Scientist: A loop phenylalanine, flanked by asparagine and aspartate, marks the site on our target, UPF0234 protein DBW95_04810 from unclassified Gammaproteobacteria.

The target reads: MPSFDIESKIDNHELSNSIDQTNRVVSTRYDLKDANSKITLQDNMIKVSANETFQLEQIIPVLKENLSKRKIDLKGLRIGDAQESNNTASVDIELIQGISTEIGKEINALIKSKKMKVQSSIQGDSVRVTGKKRDDLQDVILLIKDQNFDIPLQFQNFRD

The starting 71-residue minibinder, our first incumbent, reads: PPPMSEDDLIILIGLLRRIRRRRRRRAALAAAGGRQRRLRRLFVGDEEEELEAEAGKMRQAREILEAYLNQ

A model of the two together, with the target as the first chain:
């Protein structure tokens, strides 16, 4: 039977490439070359540091642009507060990945409430949708897109 | 009147929770100092788009309740 998965993933390869490109741009930009900047990925966080907080204000837009160019949806990112210590300014950006049980239950409830001609089930951190006809699967995709969840959603792993 | 279906209740709670989260984020932004506010704005979506999304969620919640009350 036709099926697909509803997921919320950040592509680690594209994420690493965005971070690398941001580090390259910042290291060569005249106004930032002395910022002693560093952007790393650790423990499901993008860690951004520089000598001063105003330099973070210049680095973050570059990071945002590079993430967007690689189709990383910023709805999955949560920026924290800037911290200053020992002549260093830093900020952490948390990555929100996977569909929570709460959102998975909401998706299932929407599908049932709208009497969609599909079956859906929570599969760990994703939701699998199965139906007889591809048109019925497409109707679910439109329904879920219209809900404007606060996390990015991808519709992947289509099977016949 | 019959009780609201479990599915409609789950949907309603999800909508209200998202509305509350968005309002909390805006309140935190308003309370932030200048540099913190500027950093947060770089990642917060367009304010008009955020308000439109919240209004949409409020409308969806109202529609669920109205459908229930009109049974």
């Amino acid at each position: 039977m036709p099926s697909f998965d509803i997921e919320s993933k950040i592509d680690n390869h594209e994420l690493s490439n965005s971070i690398d490109q941001t580090n390259r741009v910042v290291s060569t930009r005249y106004d930032l070359k002395d910022a002693n900047s560093k952007i790393t990925l650790q423990d499901n966080m993008i860690k951004v540091s520089a000598n001063e907080t105003f330099q973070l204000e210049q680095i973050i837009p570059v990071l945002k642009e590079n993430l967007s160019k690689r189709k990383i949806d910023l709805k999955g990112l949560r920026i924290g507060d800037a911290q200053e210590s020992n002549n260093t300014a830093s900020v952490d950006i948390e990555l929100i990945q996977g569909i929570s049980t709460e959102i998975g239950k909401e998706i299932n409830a929407l599908i049932k409430s709208k009497k969609m001609k599909v079956q859906s089930s929570i599969q760990g951190d994703s939701v699998r949708v199965t139906g007889k006809k591809r048109d019925d699967l497409q109707d679910v995709i439109l329904l879920i897109k219209d809900q404007n969840f606060d996390i990015p959603l991808q519709f992947q792993n289509f099977r016949d | 009147p019959p009780p609201m279906s479990e599915d409609d209740l789950i949907i309603l709670i999800g909508l209200l929770r998202r509305i509350r989260r968005r309002r909390r984020r805006r309140a935190a932004l308003a309370a932030a100092g200048g540099r913190q506010r500027r950093l947060r704005r770089l990642f917060v979506g367009d304010e008009e788009e955020e308000l439109e999304a919240e209004a949409g969620k409020m409308r969806q919640a109202r529609e669920i309740l109205e459908a229930y009350l009109n049974q």

Colleague: Every structure and outcome here reflects a computed prediction, with nothing measured at the bench.

Scientist: What does the binder change p.Gly14Asn/p.Arg35Ile do to binding strength?

Colleague: Predicted strength falls sharply. Binder Arg35, on helix 2, lies against target Thr53 and Phe54 and pairs with Glu57, while Gly14 grazes target Glu106. Asparagine may crowd helix 1, but the variant has no reliable placement to inspect.

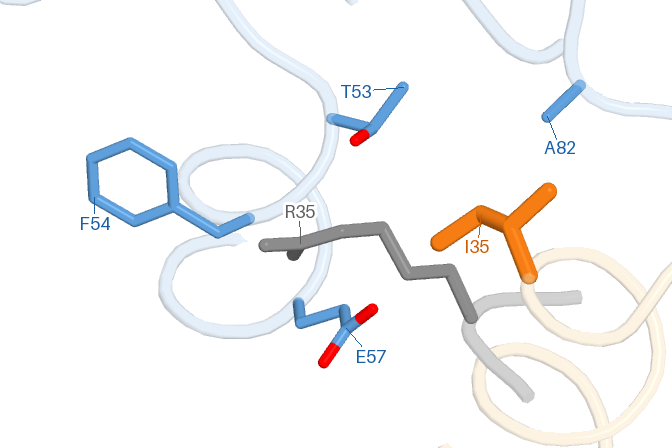
Binder p.Arg35Ile near target Thr53, Phe54 and Glu57, with the old side chain gray, the new orange and target residues blue. Each close-up shows one of several predicted models, with close polar atoms joined by dashes; some don't hold up in repeat predictions, and the text doesn't count them.

Scientist: Would p.Gln36Ile/p.Arg38Lys/p.Gln60His hold on more firmly?

Colleague: No, far less firmly, as modelled, and docking becomes uncertain. Binder Gln36 hydrogen-bonds to target Ala82's backbone, which an isoleucine side chain cannot do. Arg38's salt bridge to target Glu57 and Gln60's bond to target Gln147 are also at risk.

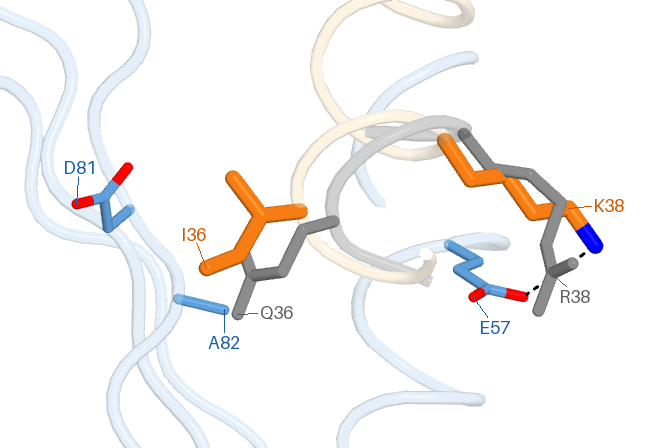
Binder p.Gln36Ile/p.Arg38Lys beside target Glu57, Asp81 and Ala82.

Scientist: How does p.Gln36Met/p.Leu42Gln stack up against the incumbent?

Colleague: Behind it in predicted binding. Methionine still meets target Asp81 and Ala82 but loses the hydrogen bond. Binder Gln42 keeps leucine's contacts, though a polar amide probably suits target Ile60 and Pro61 less.

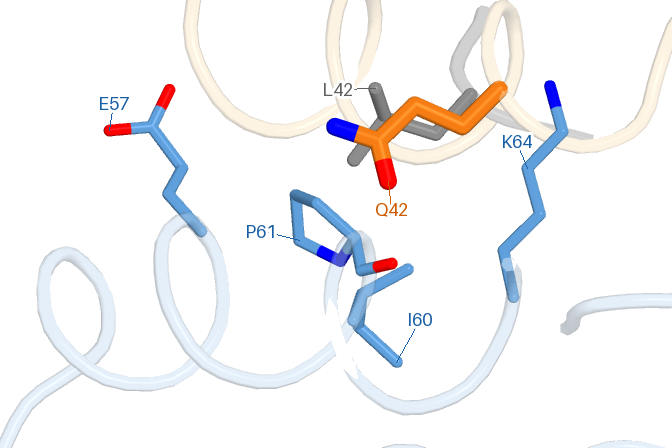
Binder p.Leu42Gln beside target Ile60, Pro61 and Lys64.

Scientist: Is p.Arg21Leu/p.Arg25Ile/p.Phe43Ser likely to gain or lose affinity?

Colleague: It is predicted to lose a great deal, and no dependable complex emerges. Binder Phe43 nestles among target Ile60, Leu77, Ile79 and Ile93, a hydrophobic pocket serine would presumably leave unfilled. Arg21's bridge to target Asp150 also goes, as does Arg25's possible repulsion from target Arg78.

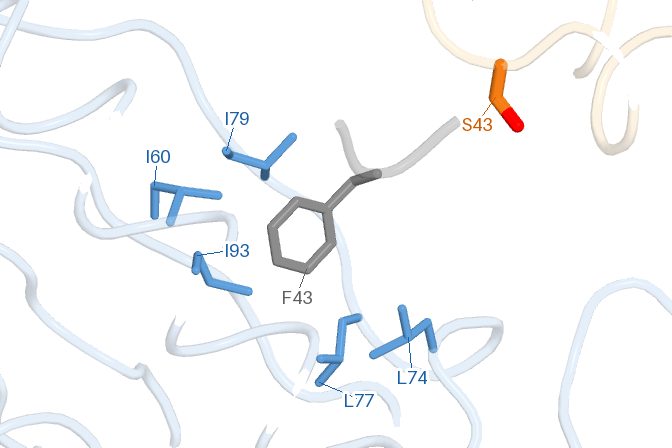
Binder p.Phe43Ser, overlaid on the incumbent's pose, among target Ile60, Leu77, Ile79 and Ile93.

Scientist: What is the impact of p.Ile11Lys/p.Arg17Phe?

Colleague: Computed binding strength drops steeply, leaving the binder's position unclear. On helix 1, Ile11 covers target Ala109 and Leu110, where burying a charge is probably costly. Phenylalanine also cannot replace Arg17's bridge to target Glu102.

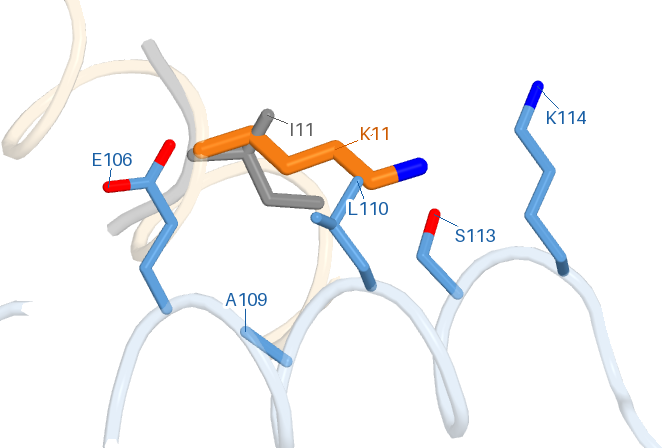
Binder p.Ile11Lys, overlaid on the incumbent's pose, near target Ala109, Leu110 and Lys114.

Scientist: Would p.Arg25Tyr/p.Arg38Asp/p.Gln60Asn grip more firmly?

Colleague: No, the predicted grip is much weaker, with no trustworthy arrangement. Aspartate could repel target Glu57, which binder Arg38 attracts, and the shorter Asn60 might miss target Gln147. Tyrosine's share cannot be separated.

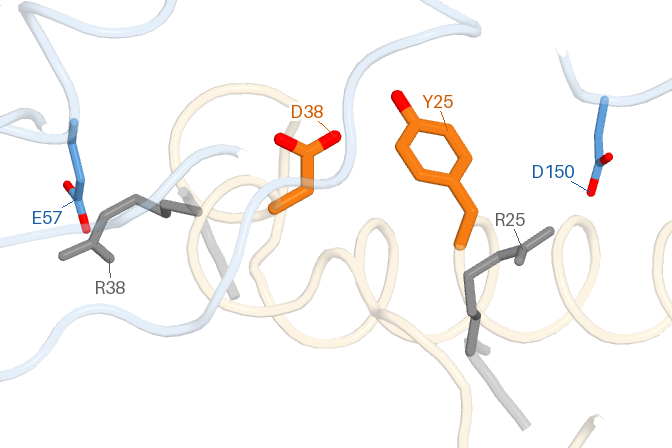
Binder p.Arg25Tyr/p.Arg38Asp with target Glu57 and Asp150.

Scientist: What is the consequence of p.Leu9Ala/p.Arg21Asn/p.Phe43Leu?

Colleague: Negligible, by prediction. Binder Leu43 retains target Ile60, Ile79 and Ile93, trading Leu77 for Lys64. Binder Arg21's bridge to target Asp150 disappears, but binder Lys57 forms one, perhaps compensating. Position 9 has no lasting contact either way. The incumbent stays.

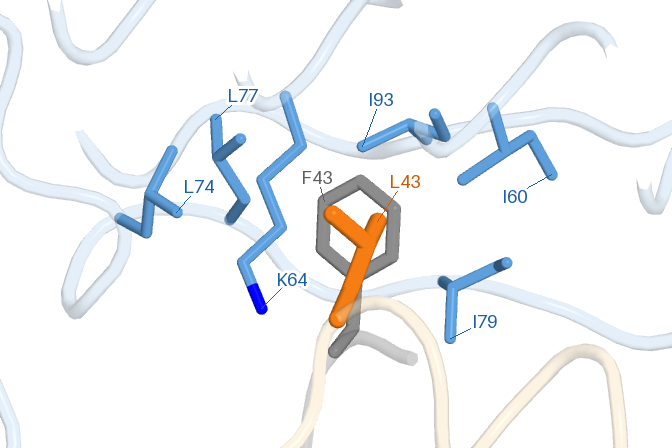
Binder p.Phe43Leu among target Ile60, Lys64, Leu77, Ile79 and Ile93.

Scientist: Should p.Arg35Ala/p.Gly56Arg gain or lose affinity?

Colleague: It is expected to gain, and becomes the incumbent. Ala35 gives up arginine's packing and its bridge to target Glu57. On helix 3, however, Arg56 pairs with target Asp146, where glycine has no steady partner. Either change could contribute.

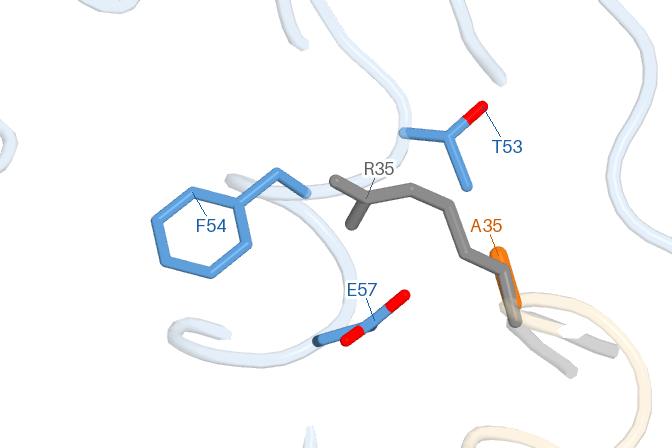
Binder p.Arg35Ala near target Thr53, Phe54 and Glu57.

Scientist: Where does p.Phe43Leu/p.Arg56Gly stand against this incumbent?

Colleague: Far behind, as computed. Leucine loses target Leu77, and glycine loses the bridge to target Asp146. Since Leu43 is tolerated in the earlier trial, removing Arg56 seems the likelier cause, though the backgrounds differ.

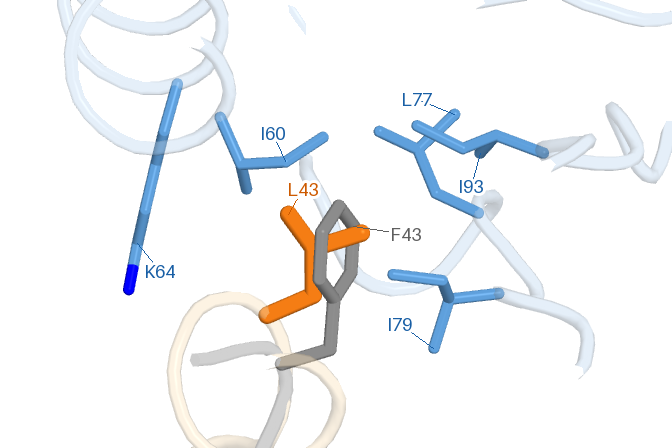
Binder p.Phe43Leu beside target Ile60, Leu77, Ile79 and Ile93.

Scientist: How does p.Ala35Leu/p.Leu39Tyr/p.Phe43Leu affect binding strength?

Colleague: Modelled strength decreases greatly. Binder Leu35 reaches target Thr53, and Tyr39 keeps leucine's contacts with target Leu56, Glu57 and Ile60. Leu43 gains target Lys64 but loses Leu77 and Ile93, suggesting a poorly filled pocket.

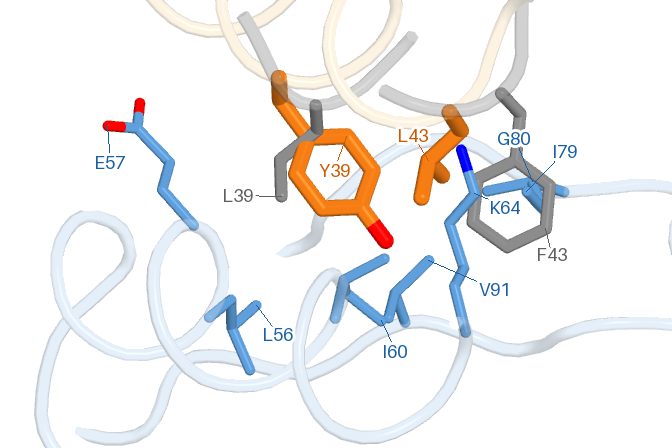
Binder p.Leu39Tyr/p.Phe43Leu against target Leu56, Glu57, Ile60 and Ile79.

Scientist: Would p.Arg22Ala/p.Val44Asn/p.Lys57Phe hold more tightly?

Colleague: Yes, by prediction, and all three changes carry forward. Binder Phe57 rests against target Asn148, replacing lysine's hydrogen bond to that backbone. Asn44 newly brushes target Lys64 and Ile79, while Ala22 surrenders a bridge to target Asp150. Hydrogen bonds also appear from binder Phe43's backbone to target Lys64 and from binder Gln60 to target Gln147. Better overall seating may explain the gain.

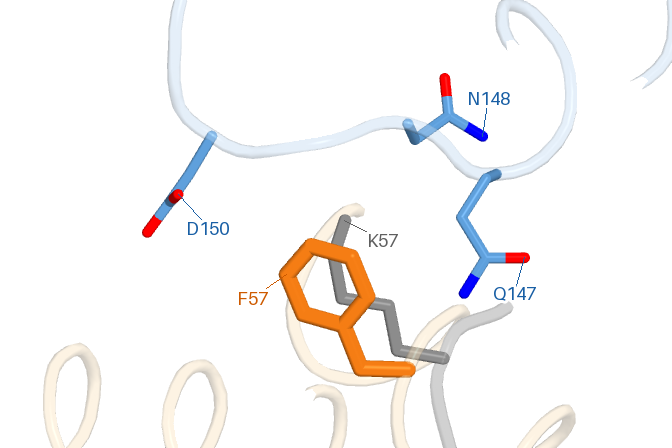
Binder p.Lys57Phe near target Gln147, Asn148 and Asp150.

Scientist: A verdict on p.Arg25Ala/p.Gln36Trp/p.Asn44Leu?

Colleague: Decline, as predicted. Ala25 removes a positive charge near target Arg78, but binder Arg21 now approaches it. Trp36 leans on target Thr53 and Ala82 without glutamine's hydrogen bond, and Leu44 finds no steady partner. The bonds to target Lys64 and Gln147 also vanish, which may add to the cost.

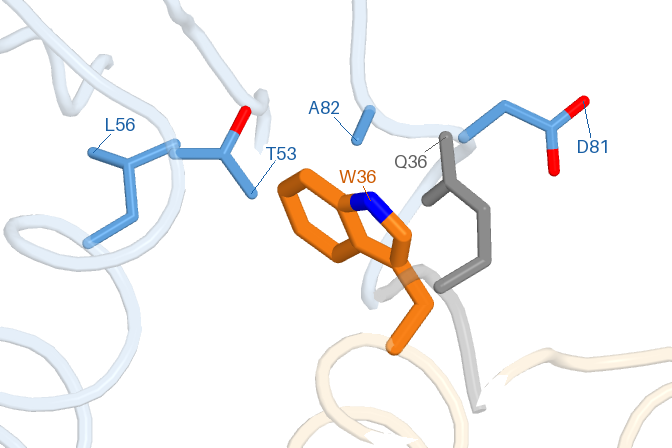
Binder p.Gln36Trp near target Thr53, Asp81 and Ala82.

Scientist: Is affinity likely to rise or fall with p.Phe57Gln/p.Gln60Thr?

Colleague: Neither; predicted affinity roughly holds, and the incumbent stays. Binder Gln57 still lies against target Asn148 and adds a hydrogen bond to its backbone, perhaps offsetting Thr60's loss of target Gln147.

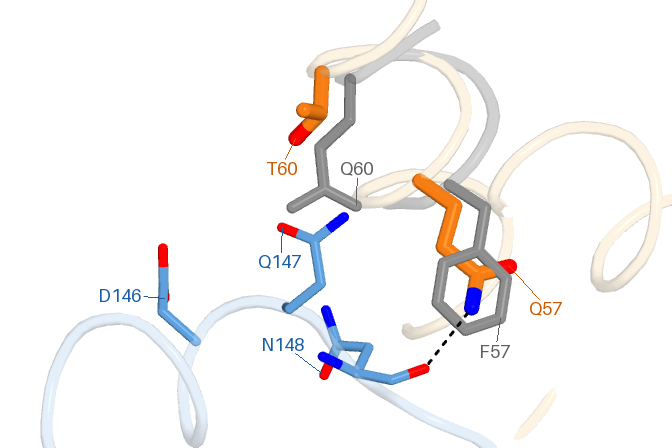
Binder p.Phe57Gln/p.Gln60Thr beside target Asp146, Gln147 and Asn148.

Scientist: How does p.Leu42Phe/p.Arg56Glu compare?

Colleague: It trails in modelled binding. Phe42 shifts packing from target Glu57 toward Ile60 and Lys64, keeping Pro61. Binder Arg56 by now rests on target Asn148, whereas glutamate only skims Asn148 and Asp146, possibly repelled by the latter.

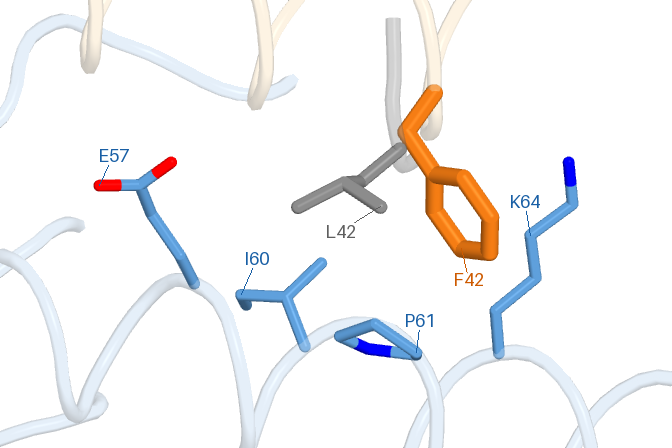
Binder p.Leu42Phe beside target Glu57, Ile60, Pro61 and Lys64.

Scientist: What effect does p.Ile10Val/p.Gln36Arg/p.Phe43Ile have?

Colleague: Predicted binding strength decreases. Val10 keeps target Glu106 and Ala109 and adds Lys105, but Arg36 lets go of target Asp81 and Ala82. Ile43 misses target Leu77 and Ile93, probably lacking the ring's reach.

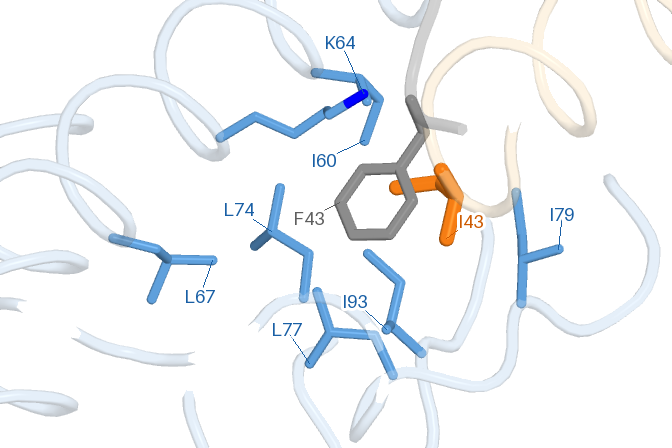
Binder p.Phe43Ile among target Ile60, Leu77, Ile79 and Ile93.

Scientist: Would p.Asp7His/p.Ile10Leu/p.Ile11Arg give a firmer hold?

Colleague: No, a far weaker one is predicted. His7 replaces a salt bridge to target Lys112 with a hydrogen bond, and Leu10 loses target Glu106. Arg11 bonds to target Ser113 as binder Asp8 lets go, but puts a probably unfavorable charge on target Ala109 and Leu110, near Lys114.

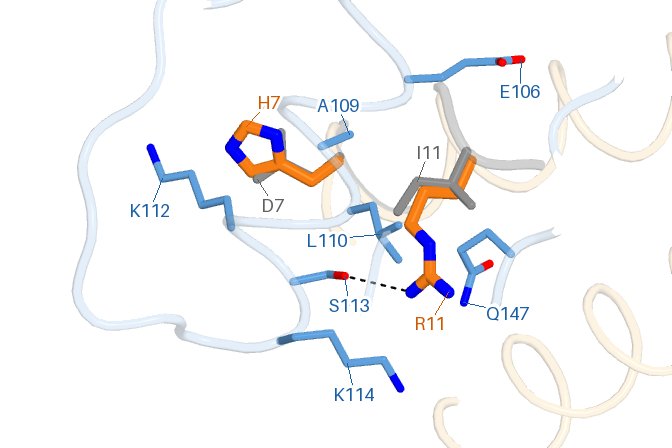
Binder p.Asp7His/p.Ile11Arg near target Ala109, Leu110, Lys112, Ser113 and Lys114.

Scientist: And p.Ile11Thr/p.Leu15His/p.Ala35Val?

Colleague: Decline, and a large one, as computed. Smaller, more polar Thr11 hardly reaches target Ala109 and Leu110. Binder Asp7 and Asp8 lose their bonds to target Lys112 and Ser113, suggesting helix 1 loosens. His15, like leucine, only grazes target Glu106 and Gln147, while Val35 settles against target Thr53.

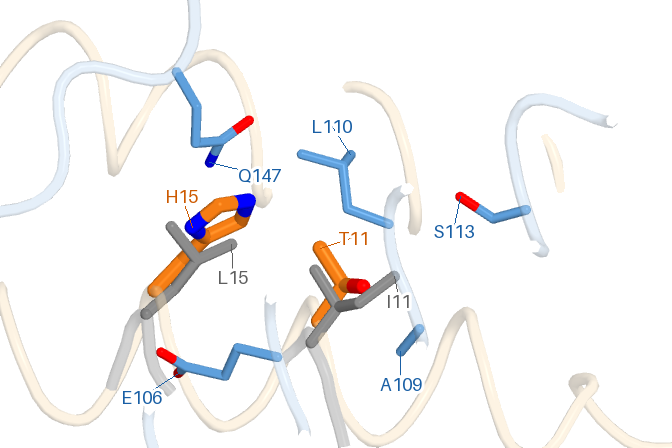
Binder p.Ile11Thr/p.Leu15His near target Glu106, Ala109, Leu110 and Gln147.

Scientist: Which design comes out best?

Colleague: The one carrying p.Arg22Ala/p.Arg35Ala/p.Val44Asn/p.Gly56Arg/p.Lys57Phe, predicted to be far better than the start, with a confidently modelled interface.

It reads: PPPMSEDDLIILIGLLRRIRRARRRRAALAAAGGAQRRLRRLFNGDEEEELEAEARFMRQAREILEAYLNQ

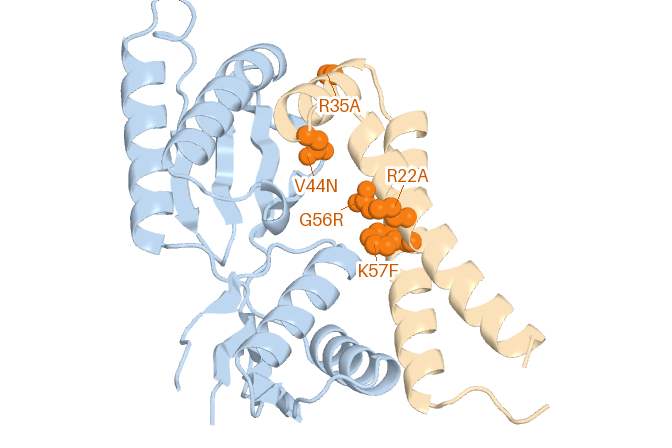
The final complex, with the target pale blue, the binder pale orange and side chains differing from the start as orange spheres.

Scientist: So what does this target want?

Colleague: The changes come in groups, so single-position lessons are inferences. The predictions favor hydrophobic anchors: binder Ile11 on target Ala109 and Leu110, and binder Phe43 among target Ile60, Leu77, Ile79 and Ile93, supported by binder Leu39 and Leu42. Leucine at 43 is tolerated in only one combination.

Around these, they favor matched polar partners: Asp7 for target Lys112, Gln36 for target Ala82's backbone, and Arg38 for target Glu57. On helix 3, they favor arginine at 56 near target Asp146 and Asn148, and phenylalanine or glutamine at 57 against Asn148. They argue against charged or polar residues at binder position 11, a small polar one at 43, acids at 38 or 56, and giving up Gln36's hydrogen bond.